The target is a bacterial IS630 family transposase, possibly a single domain of it.

Target sequence: MLVLFQDEARFGRMSDPARCWVPYPVRPVVELALVREFRYFYAAIGPQEGTLDWMVFDSMKTEEMSRFLIQVSKAHPDNHVVMILDGASSHRALALHVPENVSLLRLPPYSPELNPVEILWHELREKHCSNRVFETLAAVQAEVEVGMRAMARNSNAVARLSAWDWILYGIVMNAT

Starting minibinder sequence: MSRRGRNETRKQRRRRLRFIRGLKILIKEVQKILAALAAAGDNIAEYNLYAELLQIFQTWYEFATQ

Predicted starting complex, target first:
Amino acid sequence: MLVLFQDEARFGRMSDPARCWVPYPVRPVVELALVREFRYFYAAIGPQEGTLDWMVFDSMKTEEMSRFLIQVSKAHPDNHVVMILDGASSHRALALHVPENVSLLRLPPYSPELNPVEILWHELREKHCSNRVFETLAAVQAEVEVGMRAMARNSNAVARLSAWDWILYGIVMNAT
Amino acid sequence: MSRRGRNETRKQRRRRLRFIRGLKILIKEVQKILAALAAAGDNIAEYNLYAELLQIFQTWYEFATQ
Repeated sequence: MLVLFQDEARFGRMSDPARCWVPYPVRPVVELALVREFRYFYAAIGPQEGTLDWMVFDSMKTEEMSRFLIQVSKAHPDNHVVMILDGASSHRALALHVPENVSLLRLPPYSPELNPVEILWHELREKHCSNRVFETLAAVQAEVEVGMRAMARNSNAVARLSAWDWILYGIVMNAT
Repeated sequence: MSRRGRNETRKQRRRRLRFIRGLKILIKEVQKILAALAAAGDNIAEYNLYAELLQIFQTWYEFATQ
């Protein structure tokens, strides 16, 4: 059995200087631009082996979650995956495609601090997005993808990002 | 080695306490699922799945609270 914690994060180019030149008619344009100017990263972290599964999309709908679950299922064909979801997630269970080797466990709605994937988002923003100006969404996505690929290749680094890396890393490493 | 106690920073301690809180919630939710499956009595494969999950979470909880 493989236990994965799942979350989504959006990444934008809100610091793009080319979009901050018009004062009054800017408010409606800025709001539309902000809606269009995101890339959505899906990630699942497993503390048992330092697992990181991830995808990037242009939107955050049920179809994107179904595609992510299919990729996770295919990445772990010899395991039953239990995926822990934040209860505040708006993913609809009825339309969601859940592979036969995947089970979903939803946390109560007010438990956002319990998702260890939030530490991953914080690390990526600090290392790859902080103090940077991005001219395009493609540039933001490419930079975040560099960070995600580096993490995914280093299971010890993934385990150490978790809020419990000292404790669970000790369990996992002592068991091996 | 295990006698050195918790060699942890304030940030690591805060992360550990958050994780313990999360494990309590997860254990409670899985126990509810197991109770419902036991009462229905018609899906032993699903019961065994969540029983294994409960044991994983209980093991993590015991280690996190040492």

All structures and binding effects described here come from computation rather than measurement.

## Design 1: F63L and A64S

With F63L and A64S, the binder is predicted to hold the target about as firmly as the starting design, which remains the current lead. Both positions sit near the end of binder helix 3. F63 rests against target G170 and I171, while leucine meets I167 and I171. S64 only grazes target W166 and I167, loosening alanine's contact with I167. This edge appears to tolerate modest changes.

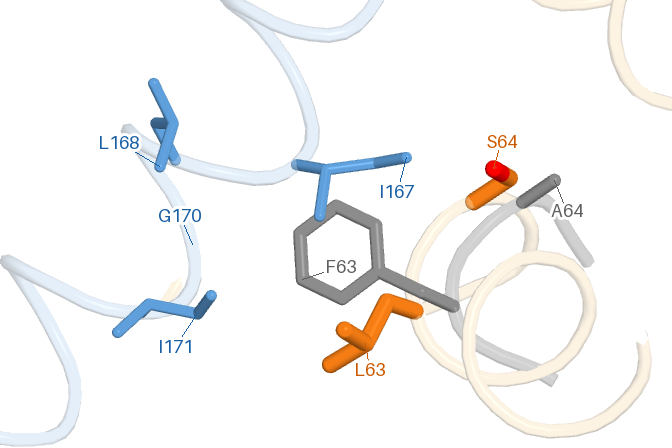
F63L and A64S beside target I167, L168, G170 and I171, with old side chains in gray, new ones in orange and target residues in blue. Dashes in these pictures mark polar contacts in a single prediction; the text follows the consensus of the predictions, so the two can differ.

## Design 2: R21A and L53S

Predicted affinity following R21A and L53S is essentially unchanged, and neither is kept. In helix 2, alanine gives up R21's salt bridge to target E113 and touches P112 instead. In helix 3, serine retains L53's contact with target M1 but loses V82. Binder R18 now pairs with E113, which may compensate.

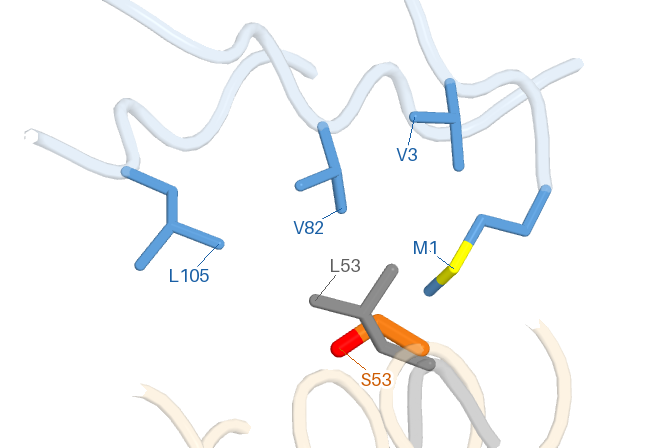
L53S beside target M1, V3, V82 and L105.

## Design 3: Y50W

Calculations indicate that Y50W favors complex formation, and this design becomes the current lead. Y50, in helix 3, only brushes target S103 and L104, whereas tryptophan lies against S103 and L105. Its larger ring probably covers the nonpolar surface of this strand more fully. Binder V30 also gains contact with target L105.

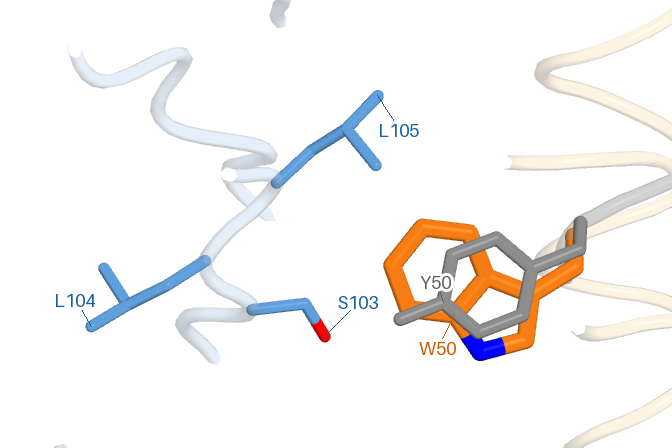
Y50W beside target S103, L104 and L105.

## Design 4: I33K

Relative to the current lead, I33K is predicted to bind worse and is dropped. I33, in helix 2, skims target L105, and lysine finds no lasting partner. So small a loss hardly explains the result. A charged side chain may disturb the nonpolar packing around the helix, and binder F19 and L26 both lose contact with target L114.

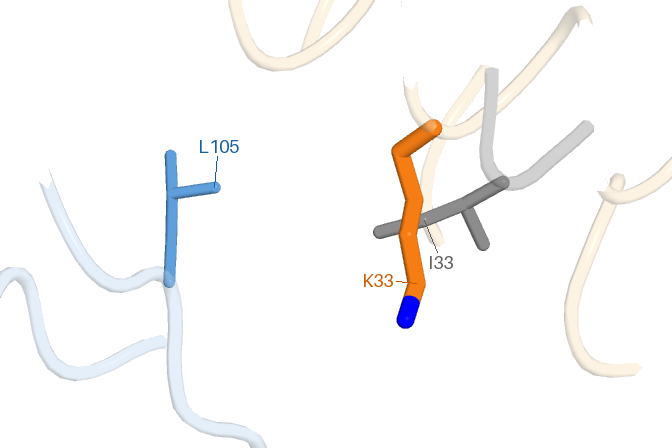
I33K beside target L105.

## Design 5: R4Q

Modelled binding stays about level with R4Q, so the current lead stands. R4, in helix 1, has only glancing contact with target W166 and G170, and glutamine makes no consistent contact. The arginine seems to contribute little.

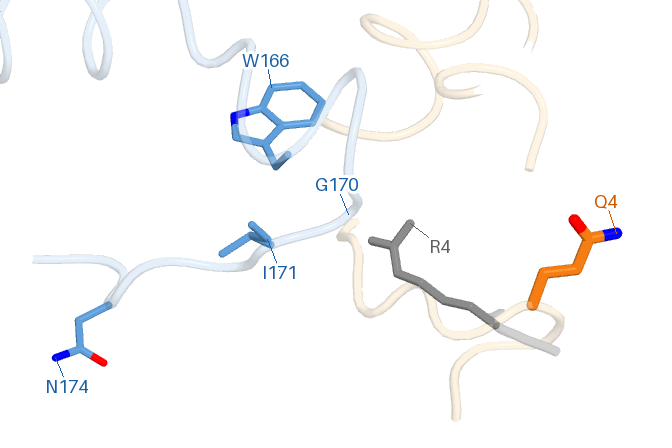
R4Q beside target W166, G170, I171 and N174.

## Design 6: I25M

With I25M, the binder is expected to grip the target about as firmly, and the substitution is not retained. I25, in helix 2, lies against target P108, S111 and P112. Methionine keeps P108 and S111, suggesting that a flexible nonpolar chain serves this loop about as well.

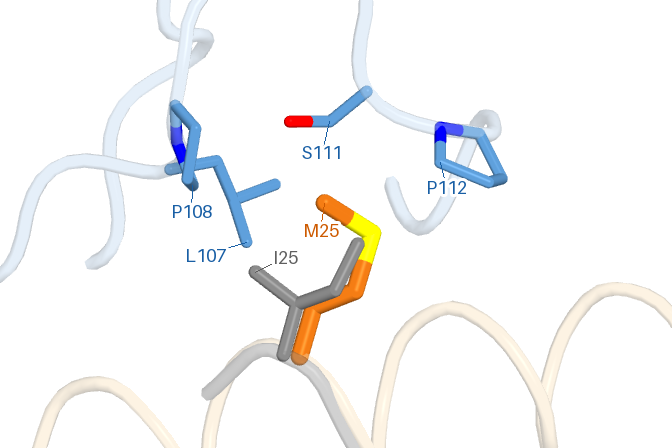
I25M beside target L107, P108, S111 and P112.

## Design 7: R16P

Computed affinity following R16P is much lower, and the design is set aside. Arginine and proline both touch target W166, so the contacts do not explain the drop. Position 16 is within helix 2, and proline, which cannot donate a backbone hydrogen bond, probably distorts this main binding helix.

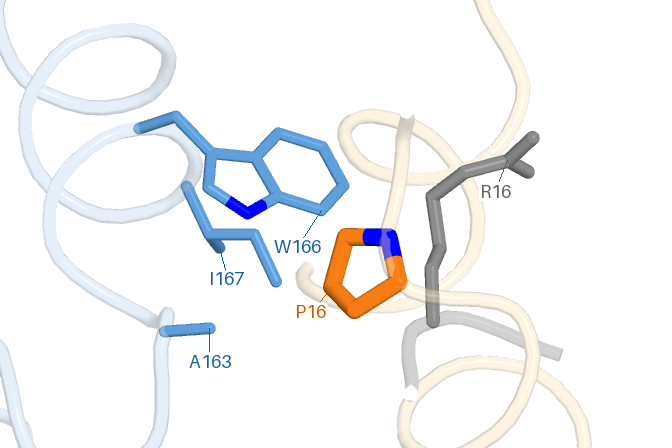
R16P beside target A163, W166 and I167.

## Design 8: R15H

Calculations suggest that R15H is roughly neutral toward complex formation, leaving the current lead in place. R15, in helix 2, hydrogen-bonds to the backbone of target S162. Histidine instead rests against S162 and A163, so that hydrogen bond appears replaceable by close packing.

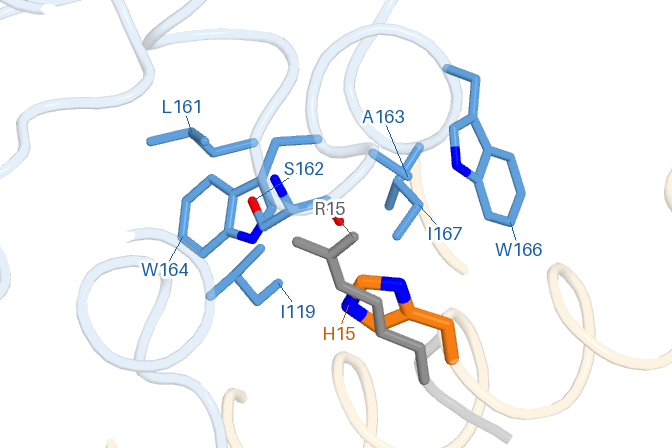
R15H beside target I119, L161, S162, A163 and W164.

## Design 9: L53I and W60I

Against the current lead, L53I with W60I is predicted to bind far worse, and both are discarded. The variant cannot be placed reliably on the target, so its contacts are unknown. In the current lead's helix 3, L53 touches target M1 and V82, while W60 spans V3, F5, Q48, W164 and L168 and hydrogen-bonds to Q48. Losing that broad ring is the likelier cause, especially as position 53 tolerates serine in design 2, but neither substitution is tested alone.

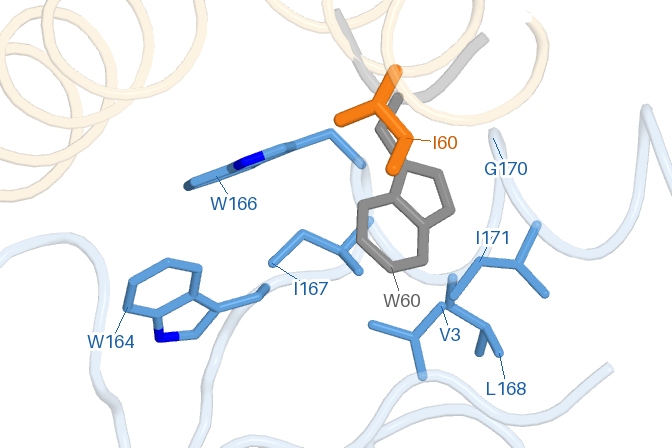
W60I beside target V3, W164, I167, L168 and I171.

## Design 10: F19Y and L26M

Predicted binding hardly moves with F19Y and L26M, both in helix 2, and neither is adopted. F19 sits among target L114, W164, I167 and L168. Tyrosine keeps W164 but shifts toward S162, A163 and W166, hydrogen-bonding to the S162 backbone. Methionine retains L26's contact with target I84 and trades L105, L107 and L114 for F5. The gains and losses may offset each other.

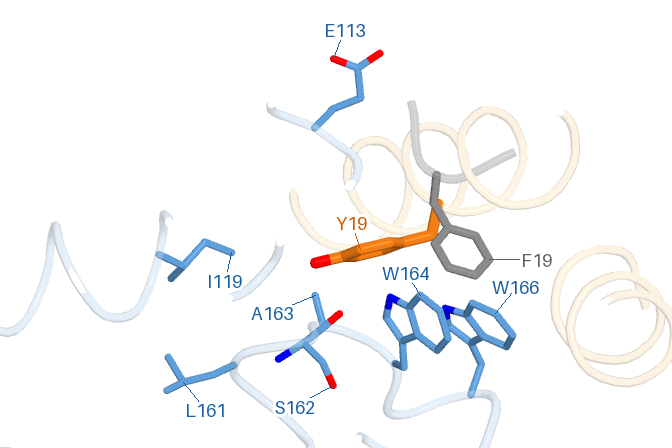
F19Y beside target L161, S162, A163, W164 and W166.

## Design 11: I25V and I56F

With I25V and I56F, the modelled binder holds the target far less firmly, and the pair is rejected. Valine in helix 2 keeps target P108 but no longer reaches S111 or P112. In helix 3, I56 touches target M1, whereas phenylalanine meets V3 and Q48. The shorter chain may leave a gap, or the ring may crowd the area near binder W60; their effects cannot be separated.

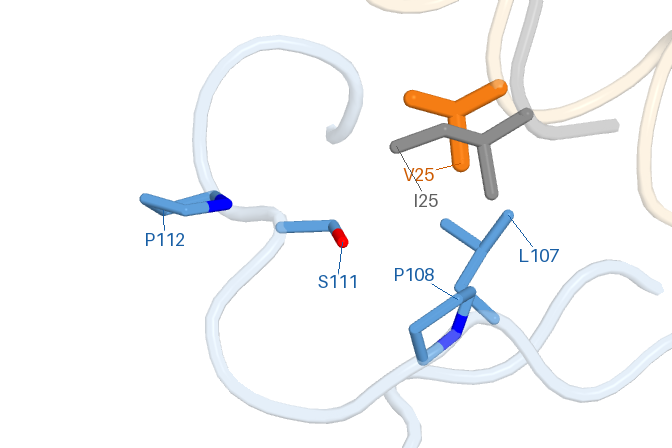
I25V beside target L107, P108, S111 and P112.

## Design 12: R6I

Affinity following R6I is predicted to be about the same, and the current lead is unchanged. R6, in helix 1, hydrogen-bonds to the backbone of target I167, while isoleucine has no persistent contact. Binder R4 takes over that bond, perhaps masking the loss.

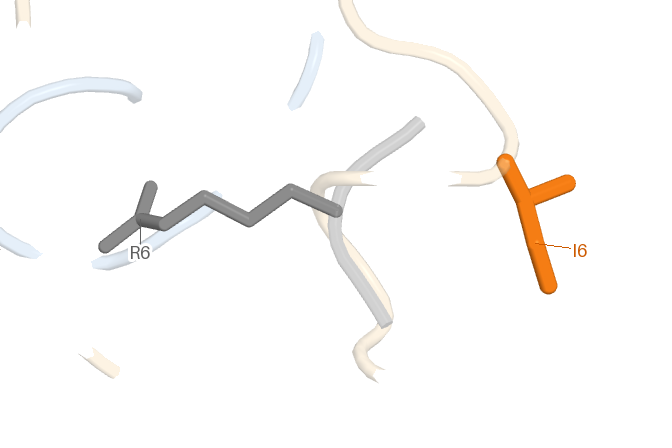
R6I, with the old binder laid onto the new pose and no target residue near enough to draw.

## Design 13: F19L and F63A

Calculations put F19L with F63A near neutral for complex formation, and neither is carried forward. Leucine at 19 keeps target W164 and I167 but loses L114 and L168. F63, which touches target L168 and Y169 in the current lead, shrinks to an alanine that meets only L168. Neither position seems to require an aromatic ring.

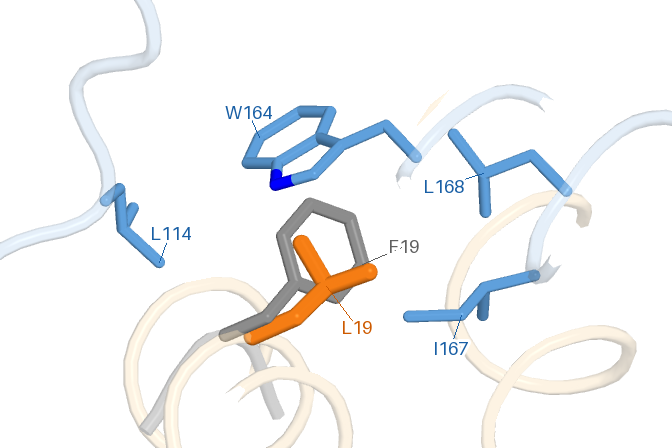
F19L beside target L114, W164, I167 and L168.

## Design 14: E8H and L49Y

Compared with the current lead, E8H with L49Y is expected to bind far worse and is dropped. E8, in a binder loop, grazes target W166, and histidine has no stable partner. L49, in helix 3, touches target M1 and H80; tyrosine meets M1, V82 and S103 and hydrogen-bonds to S103. These contacts do not account for so large a decline, although binder I25 and V30 lose some of their packing.

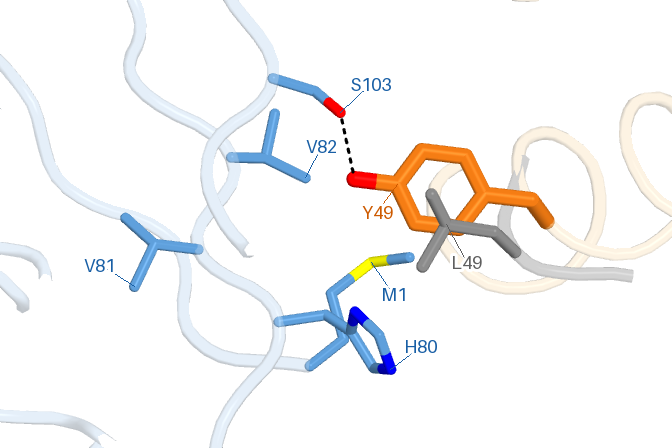
L49Y beside target M1, H80, V82 and S103.

## Design 15: E52F and A64L

Predicted binding falls sharply with E52F and A64L, and the current lead stays. Before the change, E52 rests against target M1 and A64 just reaches I167; afterward, no dependable bound arrangement emerges. Both substitutions add nonpolar bulk to helix 3 and might keep it from seating, but either could be responsible.

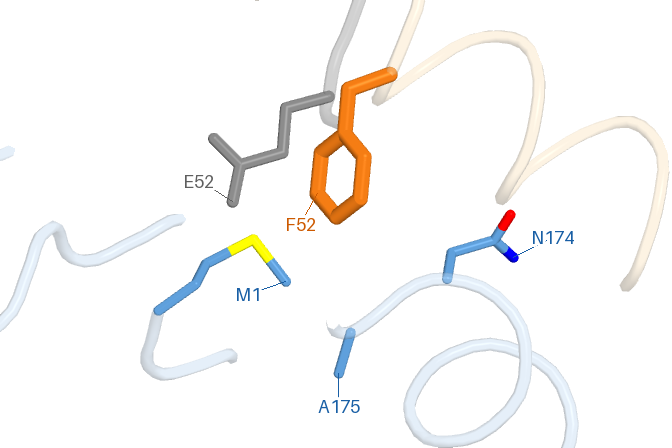
E52F beside target M1, N174 and A175.

## Design 16: G22L and L49K

With G22L and L49K, the binder is predicted to hold the target more firmly, making this the current lead, with W50 retained. G22, in helix 2, scarcely reaches target P112 and L114. Leucine extends to F5, L114 and P116, plausibly filling a nonpolar hollow while also steadying the helix. Lysine at 49 keeps target H80, loses M1 and hydrogen-bonds to S103. Tyrosine makes such a bond in design 14, so the bond alone does not ensure a gain. The binder also shifts on the target, and neither substitution can take sole credit.

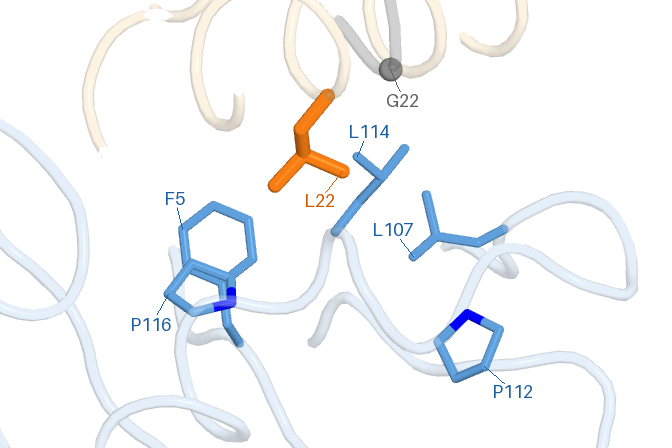
G22L beside target F5, L107, P112, L114 and P116.

## Design 17: R18Y and L53V

Computed affinity following R18Y and L53V is higher, and both join the current lead. R18, in helix 2, touches target E113 and L114; tyrosine keeps only L114, a nonpolar partner that may suit its ring. Valine at 53 preserves leucine's contacts with target M1 and V82. Binder E8 gains a hydrogen bond to target W166 and binder Q12 settles against the same residue, so the benefit may be partly indirect. It belongs to the pair.

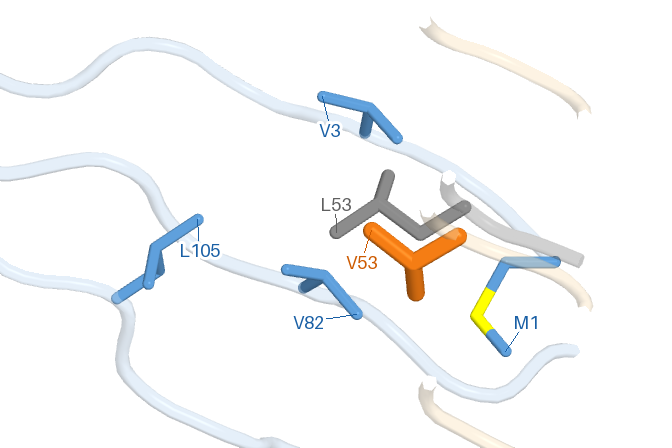
L53V beside target M1, V3, V82 and L105.

## Design 18: E29K and F57W

Calculations indicate that E29K with F57W strongly disfavors complex formation, and neither is kept. E29, in helix 2, brushes target L105 and P108, while lysine lies against L105 and hydrogen-bonds to the R106 backbone. Tryptophan in helix 3 meets the same target residues as F57: V3, I84 and L105. These contacts leave the decline unexplained. The larger ring may overfill its site, since binder I56 loses target V3 and binder F19 loses target L168, but the charge reversal could also matter.

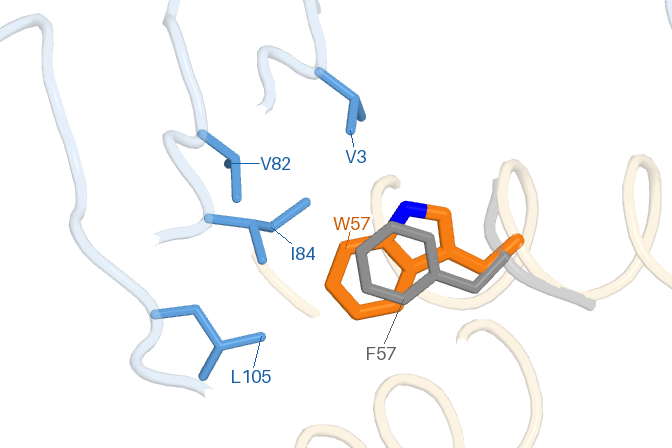
F57W beside target V3, V82, I84 and L105.

## The resulting binder

Design 17 is the best overall, carrying R18Y, G22L, L49K, Y50W and L53V. It is predicted to bind far better than the starting design, with a confidently modelled interface.

Final sequence: MSRRGRNETRKQRRRRLYFIRLLKILIKEVQKILAALAAAGDNIAEYNKWAEVLQIFQTWYEFATQ

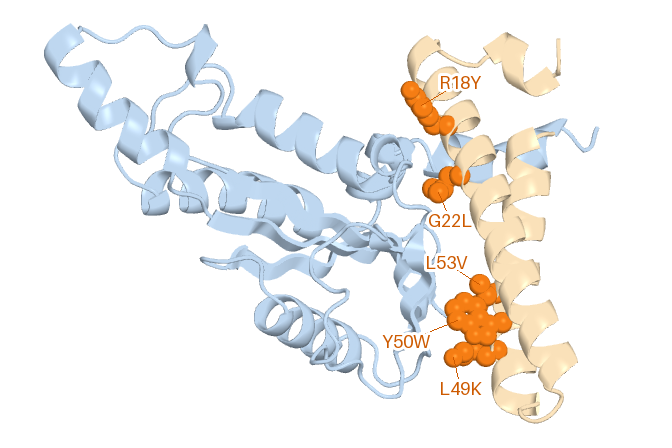
The whole final complex, with the target in pale blue, the binder in pale orange and side chains that differ from the start as orange spheres.

## What the predictions favor

The predictions favor broad nonpolar coverage by binder helices 2 and 3. In helix 2, leucines at 22 and 26 cover target F5, I84, L107, L114 and P116. Y18 adjoins target L114, and isoleucine or methionine at 25 meets P108. Position 19 faces target W164 and I167 and, in paired substitutions, accepts leucine or tyrosine in place of phenylalanine.

In helix 3, tryptophan at 50, against target S103 and L105, is the only substitution shown to improve predicted binding by itself. W60, spanning target V3, F5, Q48 and L168, and F57, over V3, I84 and L105, look worth preserving, though each is changed only alongside another residue. The best design also has a compact valine at 53 against target M1 and V82, and lysine at 49 beside H80 and S103. Binder positions 4, 6, 15 and 63 appear more permissive.

The predictions argue against proline within helix 2 and lysine at 33. They also caution against larger side chains at 52, 56, 57 and 64 and tyrosine at 49, although each of those warnings rests on a paired substitution. An added hydrogen bond is no guarantee of better predicted binding, and the gains appear to come mainly from well-fitted nonpolar contact.